Designing a Small Helical Binder for a YjcQ Family Protein

A surface that mixes greasy side chains with lysines poses a chemical problem: a binder must cover the hydrocarbon while accommodating the charges beside it. The target here, a YjcQ family protein from Faecalibaculum rodentium, offered such a surface, largely on its helices. All structures and effects on binding came from computation rather than experiment.

Target sequence: MYRKRKGSKSMAKDDYFVLVYKVLSYLYACLKKGKDVTPEMLDRHGPIFQGVPEKYYVYIFRNLIDGKYIKGPFIAEYEDKTEVWKVDESTITPEGISYLMDNSTIEKVKQFLKDIKDVVPGI

Starting binder, a 65-residue minibinder: QSEEEWEELVQLLIIEFKLYGNPVSKEALEKFIENFTNPNEAFIFAFFALLEAQEEKKKKKKKKQ

Predicted starting complex, target first:
Amino acid sequence: MYRKRKGSKSMAKDDYFVLVYKVLSYLYACLKKGKDVTPEMLDRHGPIFQGVPEKYYVYIFRNLIDGKYIKGPFIAEYEDKTEVWKVDESTITPEGISYLMDNSTIEKVKQFLKDIKDVVPGI
Amino acid sequence: QSEEEWEELVQLLIIEFKLYGNPVSKEALEKFIENFTNPNEAFIFAFFALLEAQEEKKKKKKKKQ
């Protein structure tokens, strides 16, 4: 447990459940408001994923697609790289809405934010 | 029971907004959540609001540089 603080801090903006929650929350709000998805928002270098390694970005979208939480984007496999295409065509599915609304999902995000408070006082 | 839940939600959102460089007053969040009866939905739309604020701030920083 010596590096608990470092582990929590390094996961501050890279937490899996927070990243997924941000993506699904954005798509759900766009759907309810009748807004088009902003391509920059979901881009690897956009507000959600800035600082996230490329392989982790792909991993998150692969899980969202494979879990049927979103539709539209697809994984493009090349000889020496993998990319996510049509990210701005992302649409949340009923399965994704159900996941987003699940109390266990929200509690994981709340717990992460509580852990951050303990590690980084005064941010 | 819901009053404690709402207070916890506001405190967590203050942390989230501050972490991403867009601090918000407790009063502003309390006013925002008055529009919701479901805390889960309020949480979702607060994250949406934060993301839009981050996008707007990012555009302004690019223009200043």

The binder's first helix lay against the target from Lys110 to Ile123. Its third helix presented Phe43, Ile44, Phe45, Phe47, Phe48 and Leu51 to a surface that included the target's Tyr21, Tyr26, Tyr28 and Met41. Each step changed the best design so far, called the reference, and was compared with it.

In the first step, binder Ile15 to Tyr was evaluated for its effect on binding, and the prediction was strongly unfavorable. Isoleucine had rested against the target's Ile116 and Lys117 from the first helix. With tyrosine, no reliable model of the complex emerged. The long ring may have been too bulky for this spot.

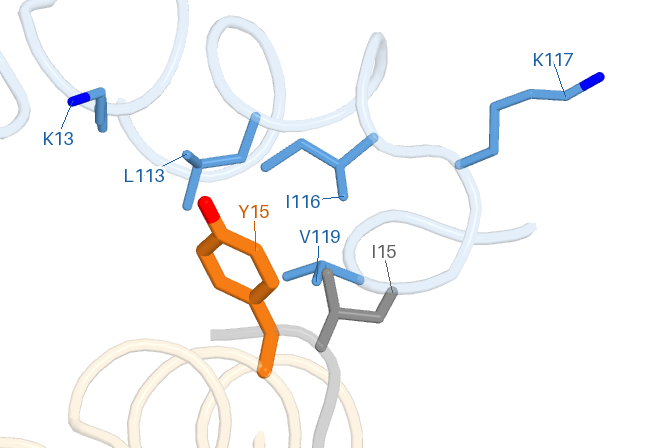
Binder Ile15 to Tyr near target Leu113, Ile116 and Lys117, with the old side chain gray, the new one orange and target residues blue. These views use one predicted model apiece and draw its polar contacts as dashes; the text follows the consensus of the predictions, so the two can differ.

Changing binder Lys58 to Met was predicted to strengthen binding greatly. Lysine, far along the third helix, had hydrogen bonded to the target's Gln50 and the backbone of His45. Methionine instead lay against Gly46 and Pro47 in the same target loop. Exposed hydrogen bonds compete with water, so covering this nonpolar patch was probably worth more. This variant became the reference.

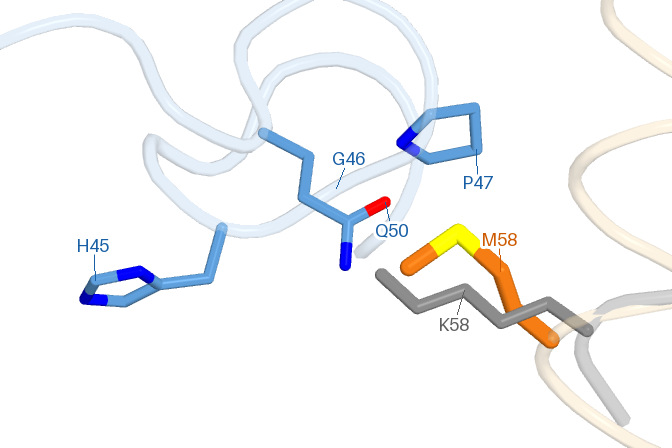
Binder Lys58 to Met beside target His45, Gly46, Pro47 and Gln50.

The variant with binder Asn40 to Gln and Glu55 to Thr was predicted to bind worse. Glutamine preserved the hydrogen bond to target Asn103 and the contact with Ile106. Glutamate had hydrogen bonded to target Thr38 and leaned on Met41 and Pro47, all of which the shorter threonine only grazed. Lost reach was a plausible cause, though neither change was tested alone.

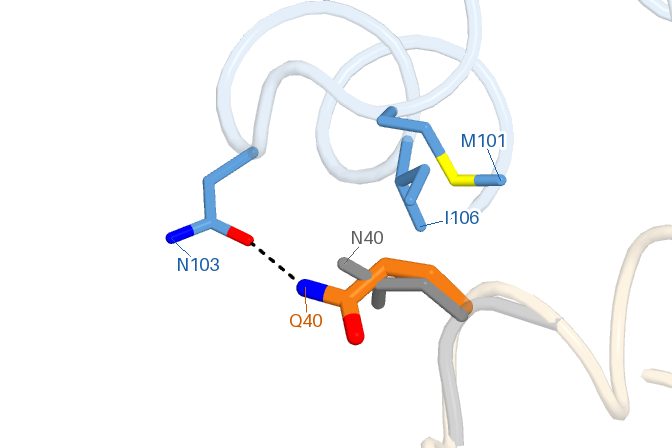
Binder Asn40 to Gln beside target Met101, Asn103 and Ile106.

Binder Glu41 to Tyr and Leu51 to Met were evaluated together, and the computed verdict was strongly unfavorable. The glutamate had formed a salt bridge with target Lys32, while the leucine had nestled among target Lys22, Met41 and Ile48. The variant could not be placed with confidence. Either the lost charge or the altered shape could have been responsible.

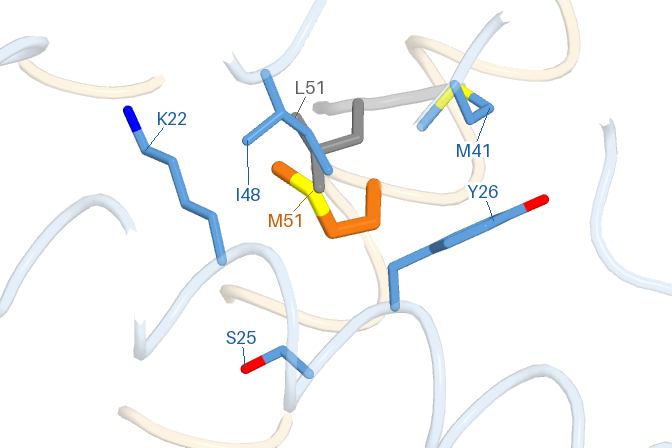
Binder Leu51 to Met among target Lys22, Ser25, Tyr26, Met41 and Ile48.

The predicted effect of binder Phe45 to Val with Glu55 to Leu was to weaken binding greatly. The ring had covered target Tyr28, Ala29, Lys32 and Lys33, whereas valine made no lasting contact. Leucine still reached target Thr38, Glu40, Met41 and Pro47. The missing ring seemed the likelier cause, although contacts along the binder's first helix also shifted.

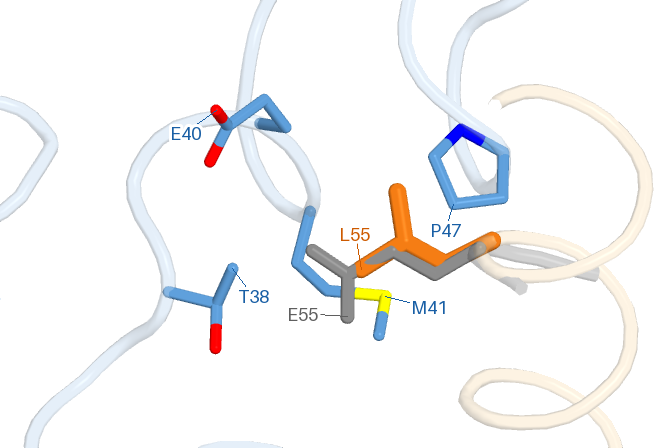
Binder Glu55 to Leu beside target Thr38, Glu40, Met41 and Pro47.

The binder Asn40 to Lys variant was predicted to bind about as well as the reference. Lysine maintained the contacts with target Asn103 and Ile106, and also lay along Met101 and hydrogen bonded to its backbone. The cost of ordering a flexible side chain may have offset these additions. The reference kept its asparagine.

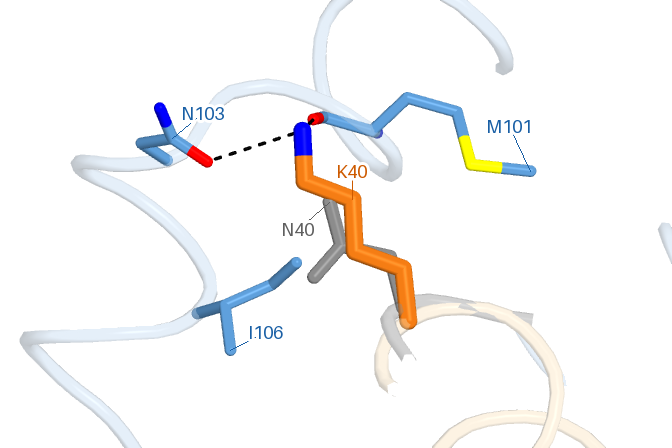
Binder Asn40 to Lys beside target Met101, Asn103 and Ile106.

For binder Leu19 to Ala with Asn40 to Glu, the prediction was unfavorable. Alanine gave up leucine's contact with target Ala12, and neighboring binder Lys18 lost its hydrogen bond to the backbone of target Gly122. Glutamate still touched target Ile106 but made no hydrogen bond to Asn103, perhaps because its side chain has no donor. The paired losses could not be separated.

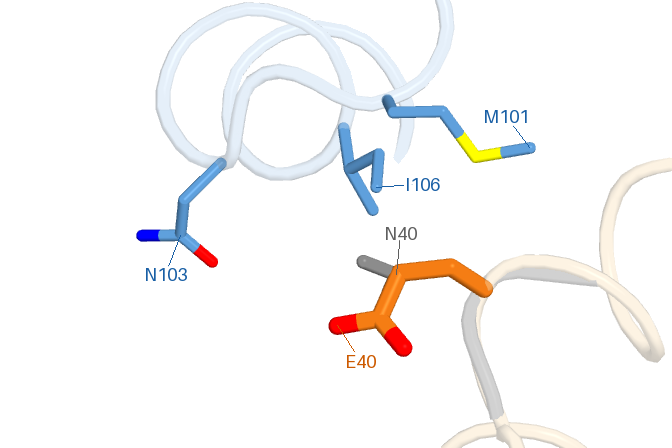
Binder Asn40 to Glu beside target Met101, Asn103 and Ile106.

Changing binder Glu8 to Arg was predicted to weaken binding greatly. From the first helix, glutamate had formed salt bridges with target Lys110 and Lys114, while arginine found no stable partner. Placing a positive charge beside these lysines presumably replaced attraction with repulsion.

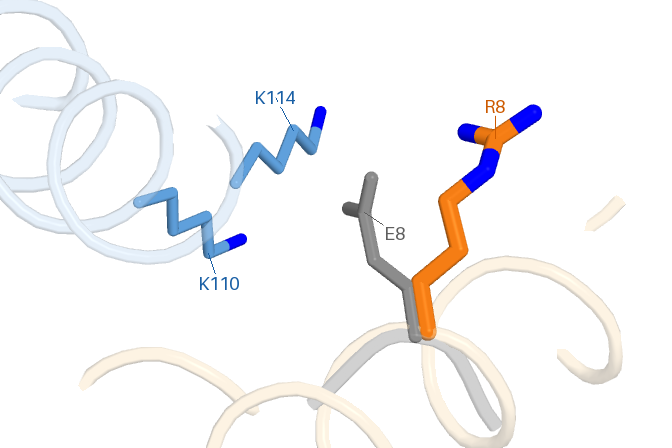
Binder Glu8 to Arg near target Lys110 and Lys114.

The binder Phe47 to Val variant was predicted to bind much worse. Valine still met target Tyr21 and Lys22 and added Ser25, but binder Phe43 lost contact with target Lys110. These small shifts did not explain so large a decline. Valine may have filled the space poorly, and its branching near the backbone tends to disfavor helices.

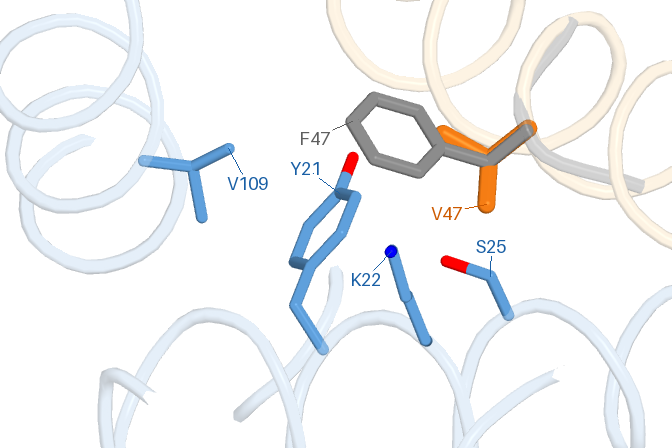
Binder Phe47 to Val among target Tyr21, Lys22, Ser25 and Val109.

Binder Glu55 to Trp was evaluated next, and the prediction was neutral. Tryptophan spread over target Thr38, Glu40, Met41 and Pro47 and removed a negative charge from beside Glu40. However, the hydrogen bond to Thr38 disappeared, as did the contact of binder Leu19 with target Ala12. Gains and losses apparently balanced, and the reference stood.

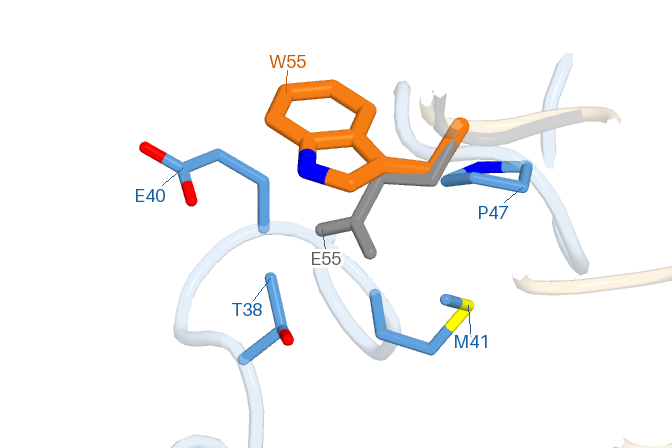
Binder Glu55 to Trp beside target Thr38, Glu40, Met41 and Pro47.

Together, binder Glu5 to Asp and Glu8 to Tyr were expected from the model to weaken binding. Glu5 had only brushed target Lys110, and aspartate lost even that. Tyrosine scarcely reached target Lys110 and Lys114, the former salt bridge partners, and binder Leu12 slipped off Lys114. The broken ion pairs may have contributed, but the changes were not separated.

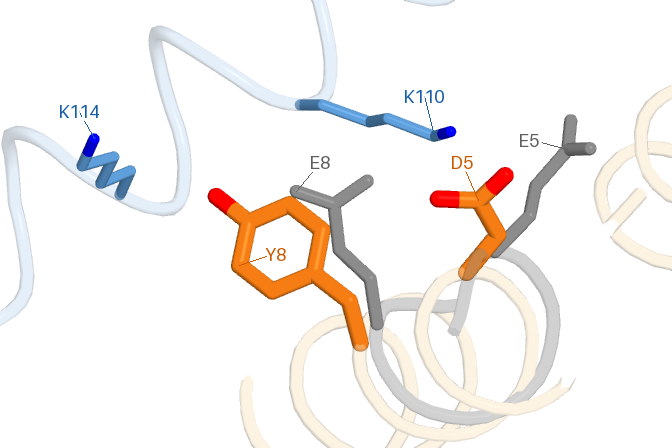
Binder Glu8 to Tyr and Glu5 to Asp near target Lys110 and Lys114.

The variant with binder Glu8 to Asp and Phe47 to Ala was predicted to bind worse. Aspartate kept the charge but seemed too short to reach the target lysines. Alanine touched target Tyr21 but no longer Lys22. Binder Glu16 and Tyr20 lost their polar links to target Lys22, while Glu16 and the backbone of binder Phe43 gained hydrogen bonds to target Tyr21. This rearrangement may have made the decline milder than with valine at position 47.

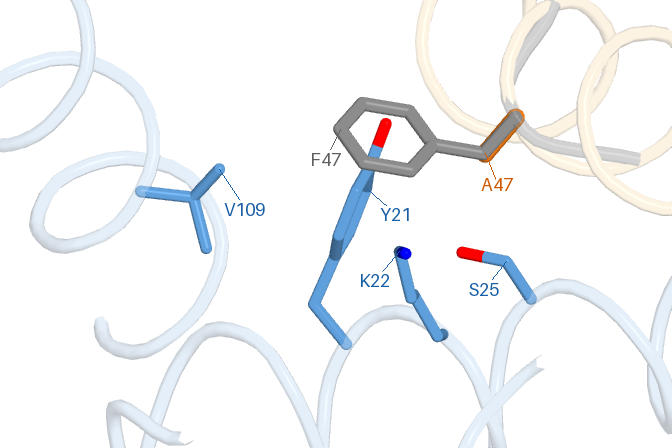
Binder Phe47 to Ala among target Tyr21, Lys22, Ser25 and Val109.

Binder Phe45 to His received an unfavorable prediction. Histidine retained contact with target Ala29 but lost Tyr28, Lys32 and Lys33. A lysine side chain is hydrocarbon for most of its length, and the smaller, more polar ring was probably a poorer cover for these stems.

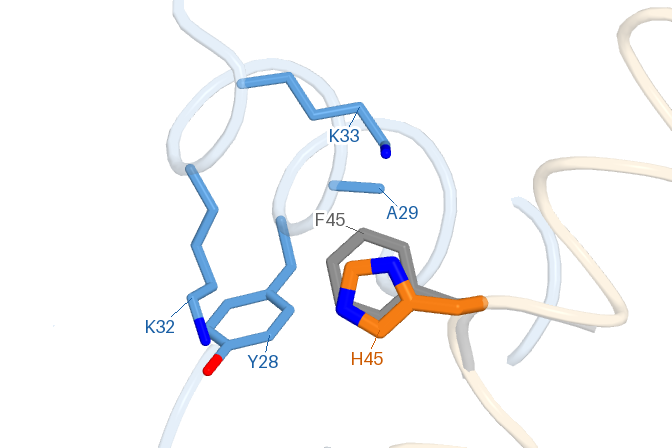
Binder Phe45 to His beside target Tyr28, Ala29, Lys32 and Lys33.

The computed effect of binder Asn40 to Arg with Glu41 to Lys was to weaken binding greatly. The old residues had paired with target Asn103 and Lys32, respectively, and the variant gave no trustworthy complex. Because position 40 had tolerated a lysine, suspicion fell on the charge reversal facing Lys32, although the bulkier arginine could have contributed.

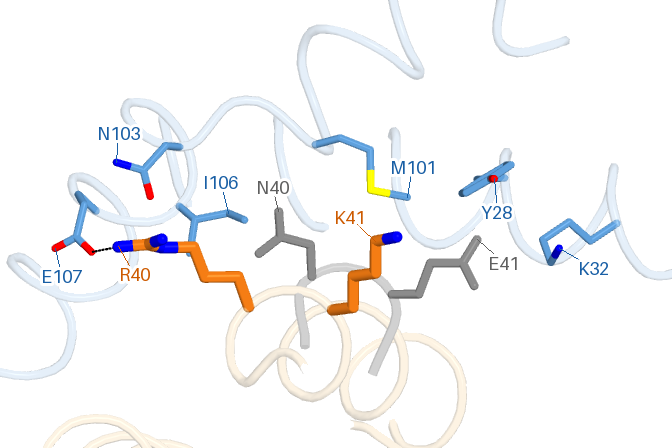
Binder Asn40 to Arg and Glu41 to Lys near target Tyr28, Lys32, Met101, Asn103 and Ile106.

The variant with binder Glu16 to Phe and Glu55 to Trp was predicted to bind better. Phenylalanine, on the first helix, gave up a salt bridge with target Lys22 but stayed against Leu113, and tryptophan again covered the patch around target Met41. Binder Phe43, Ile44 and Phe47 gained contacts with target Leu113, Tyr21 and Val109, respectively, while binder Glu8 lost its salt bridges. Since tryptophan alone had been neutral, the gain probably depended on Phe16, alone or in combination, tightening the nonpolar core. Both changes entered the new reference.

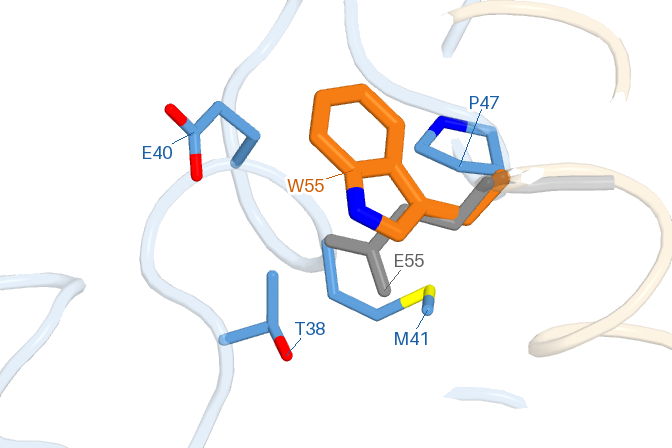
Binder Glu55 to Trp beside target Thr38, Glu40, Met41 and Pro47.

Binder Phe45 to His was evaluated again on this reference, and the prediction was strongly unfavorable. Phenylalanine had still covered target Tyr28, Ala29, Lys32 and Lys33, and with histidine the complex could not be modelled reliably. The contacts did not reveal why the penalty was larger this time.

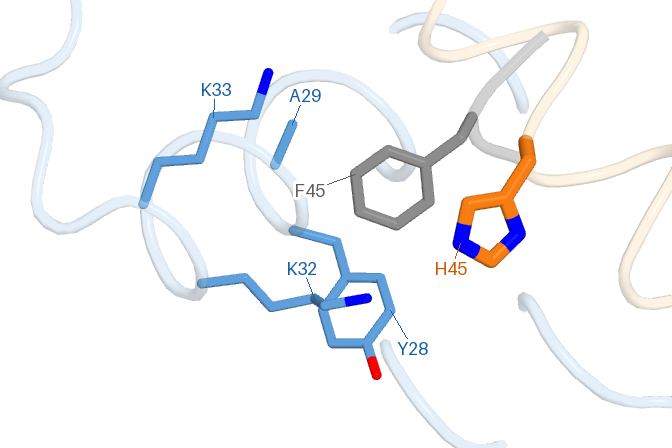
Binder Phe45 to His near target Tyr28, Ala29, Lys32 and Lys33.

Changing binder Phe48 to Glu was predicted to weaken binding. The ring had spanned target Tyr26, Ala29, Lys33 and Lys35. Glutamate kept Ala29 and formed a salt bridge with Lys33, and binder Glu8 regained its bridge to target Lys114. These ion pairs apparently did not repay the lost nonpolar coverage, so the reference was retained.

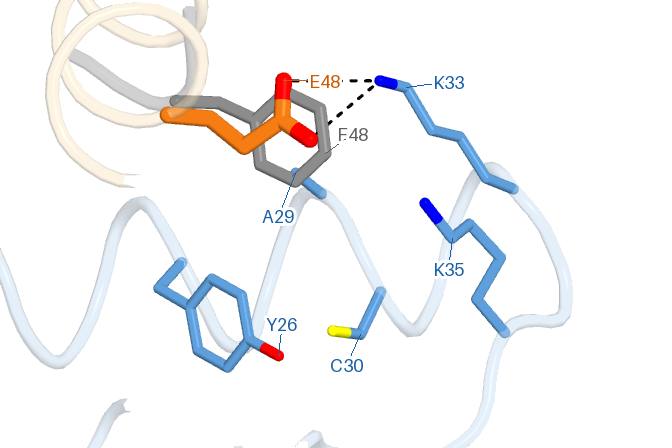
Binder Phe48 to Glu among target Tyr26, Ala29, Cys30, Lys33 and Lys35.

The best design overall carried Glu16 to Phe, Glu55 to Trp and Lys58 to Met. Its interface was modelled with confidence, and it was predicted to bind far better than the starting binder.

Final binder: QSEEEWEELVQLLIIFFKLYGNPVSKEALEKFIENFTNPNEAFIFAFFALLEAQWEKMKKKKKKQ

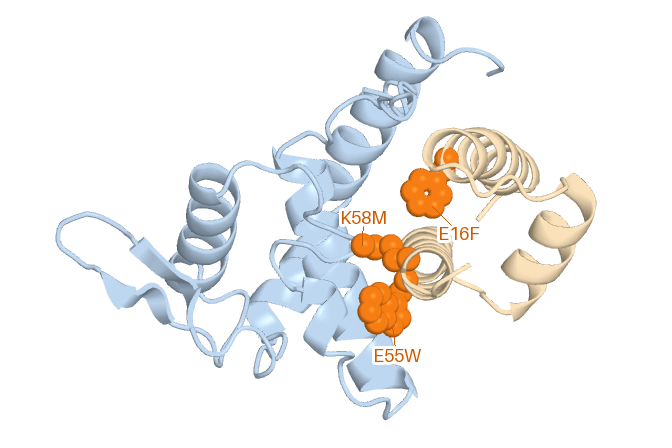
The final complex, with the target pale blue, the binder pale orange and the side chains that differ from the start as orange spheres.

For this target, the predictions favored a broad nonpolar face on the binder's third helix. Phenylalanine was preferred at 45 and 48, over target Ala29 and the surrounding tyrosines and lysine stems, and at 47, against target Tyr21 and Lys22. Binder Phe43, Ile44 and Leu51 completed this face, though none was tested alone. Methionine was favored at 58, against the target's Gly46 and Pro47. On the first helix, the predictions favored isoleucine over tyrosine at 15, and phenylalanine at 16 when accompanied by tryptophan at 55.

Around the rim, binder position 40 accepted asparagine or lysine as a hydrogen bonding partner for target Asn103, and position 55 accepted glutamate or tryptophan. Glutamate remained the preferred residue at 8 and 41, near target lysines, although the best design managed without the salt bridges of Glu8. The predictions argued against positive charge at 8 and probably at 41, and against exchanging the central aromatic rings for smaller or polar side chains, even to gain a salt bridge.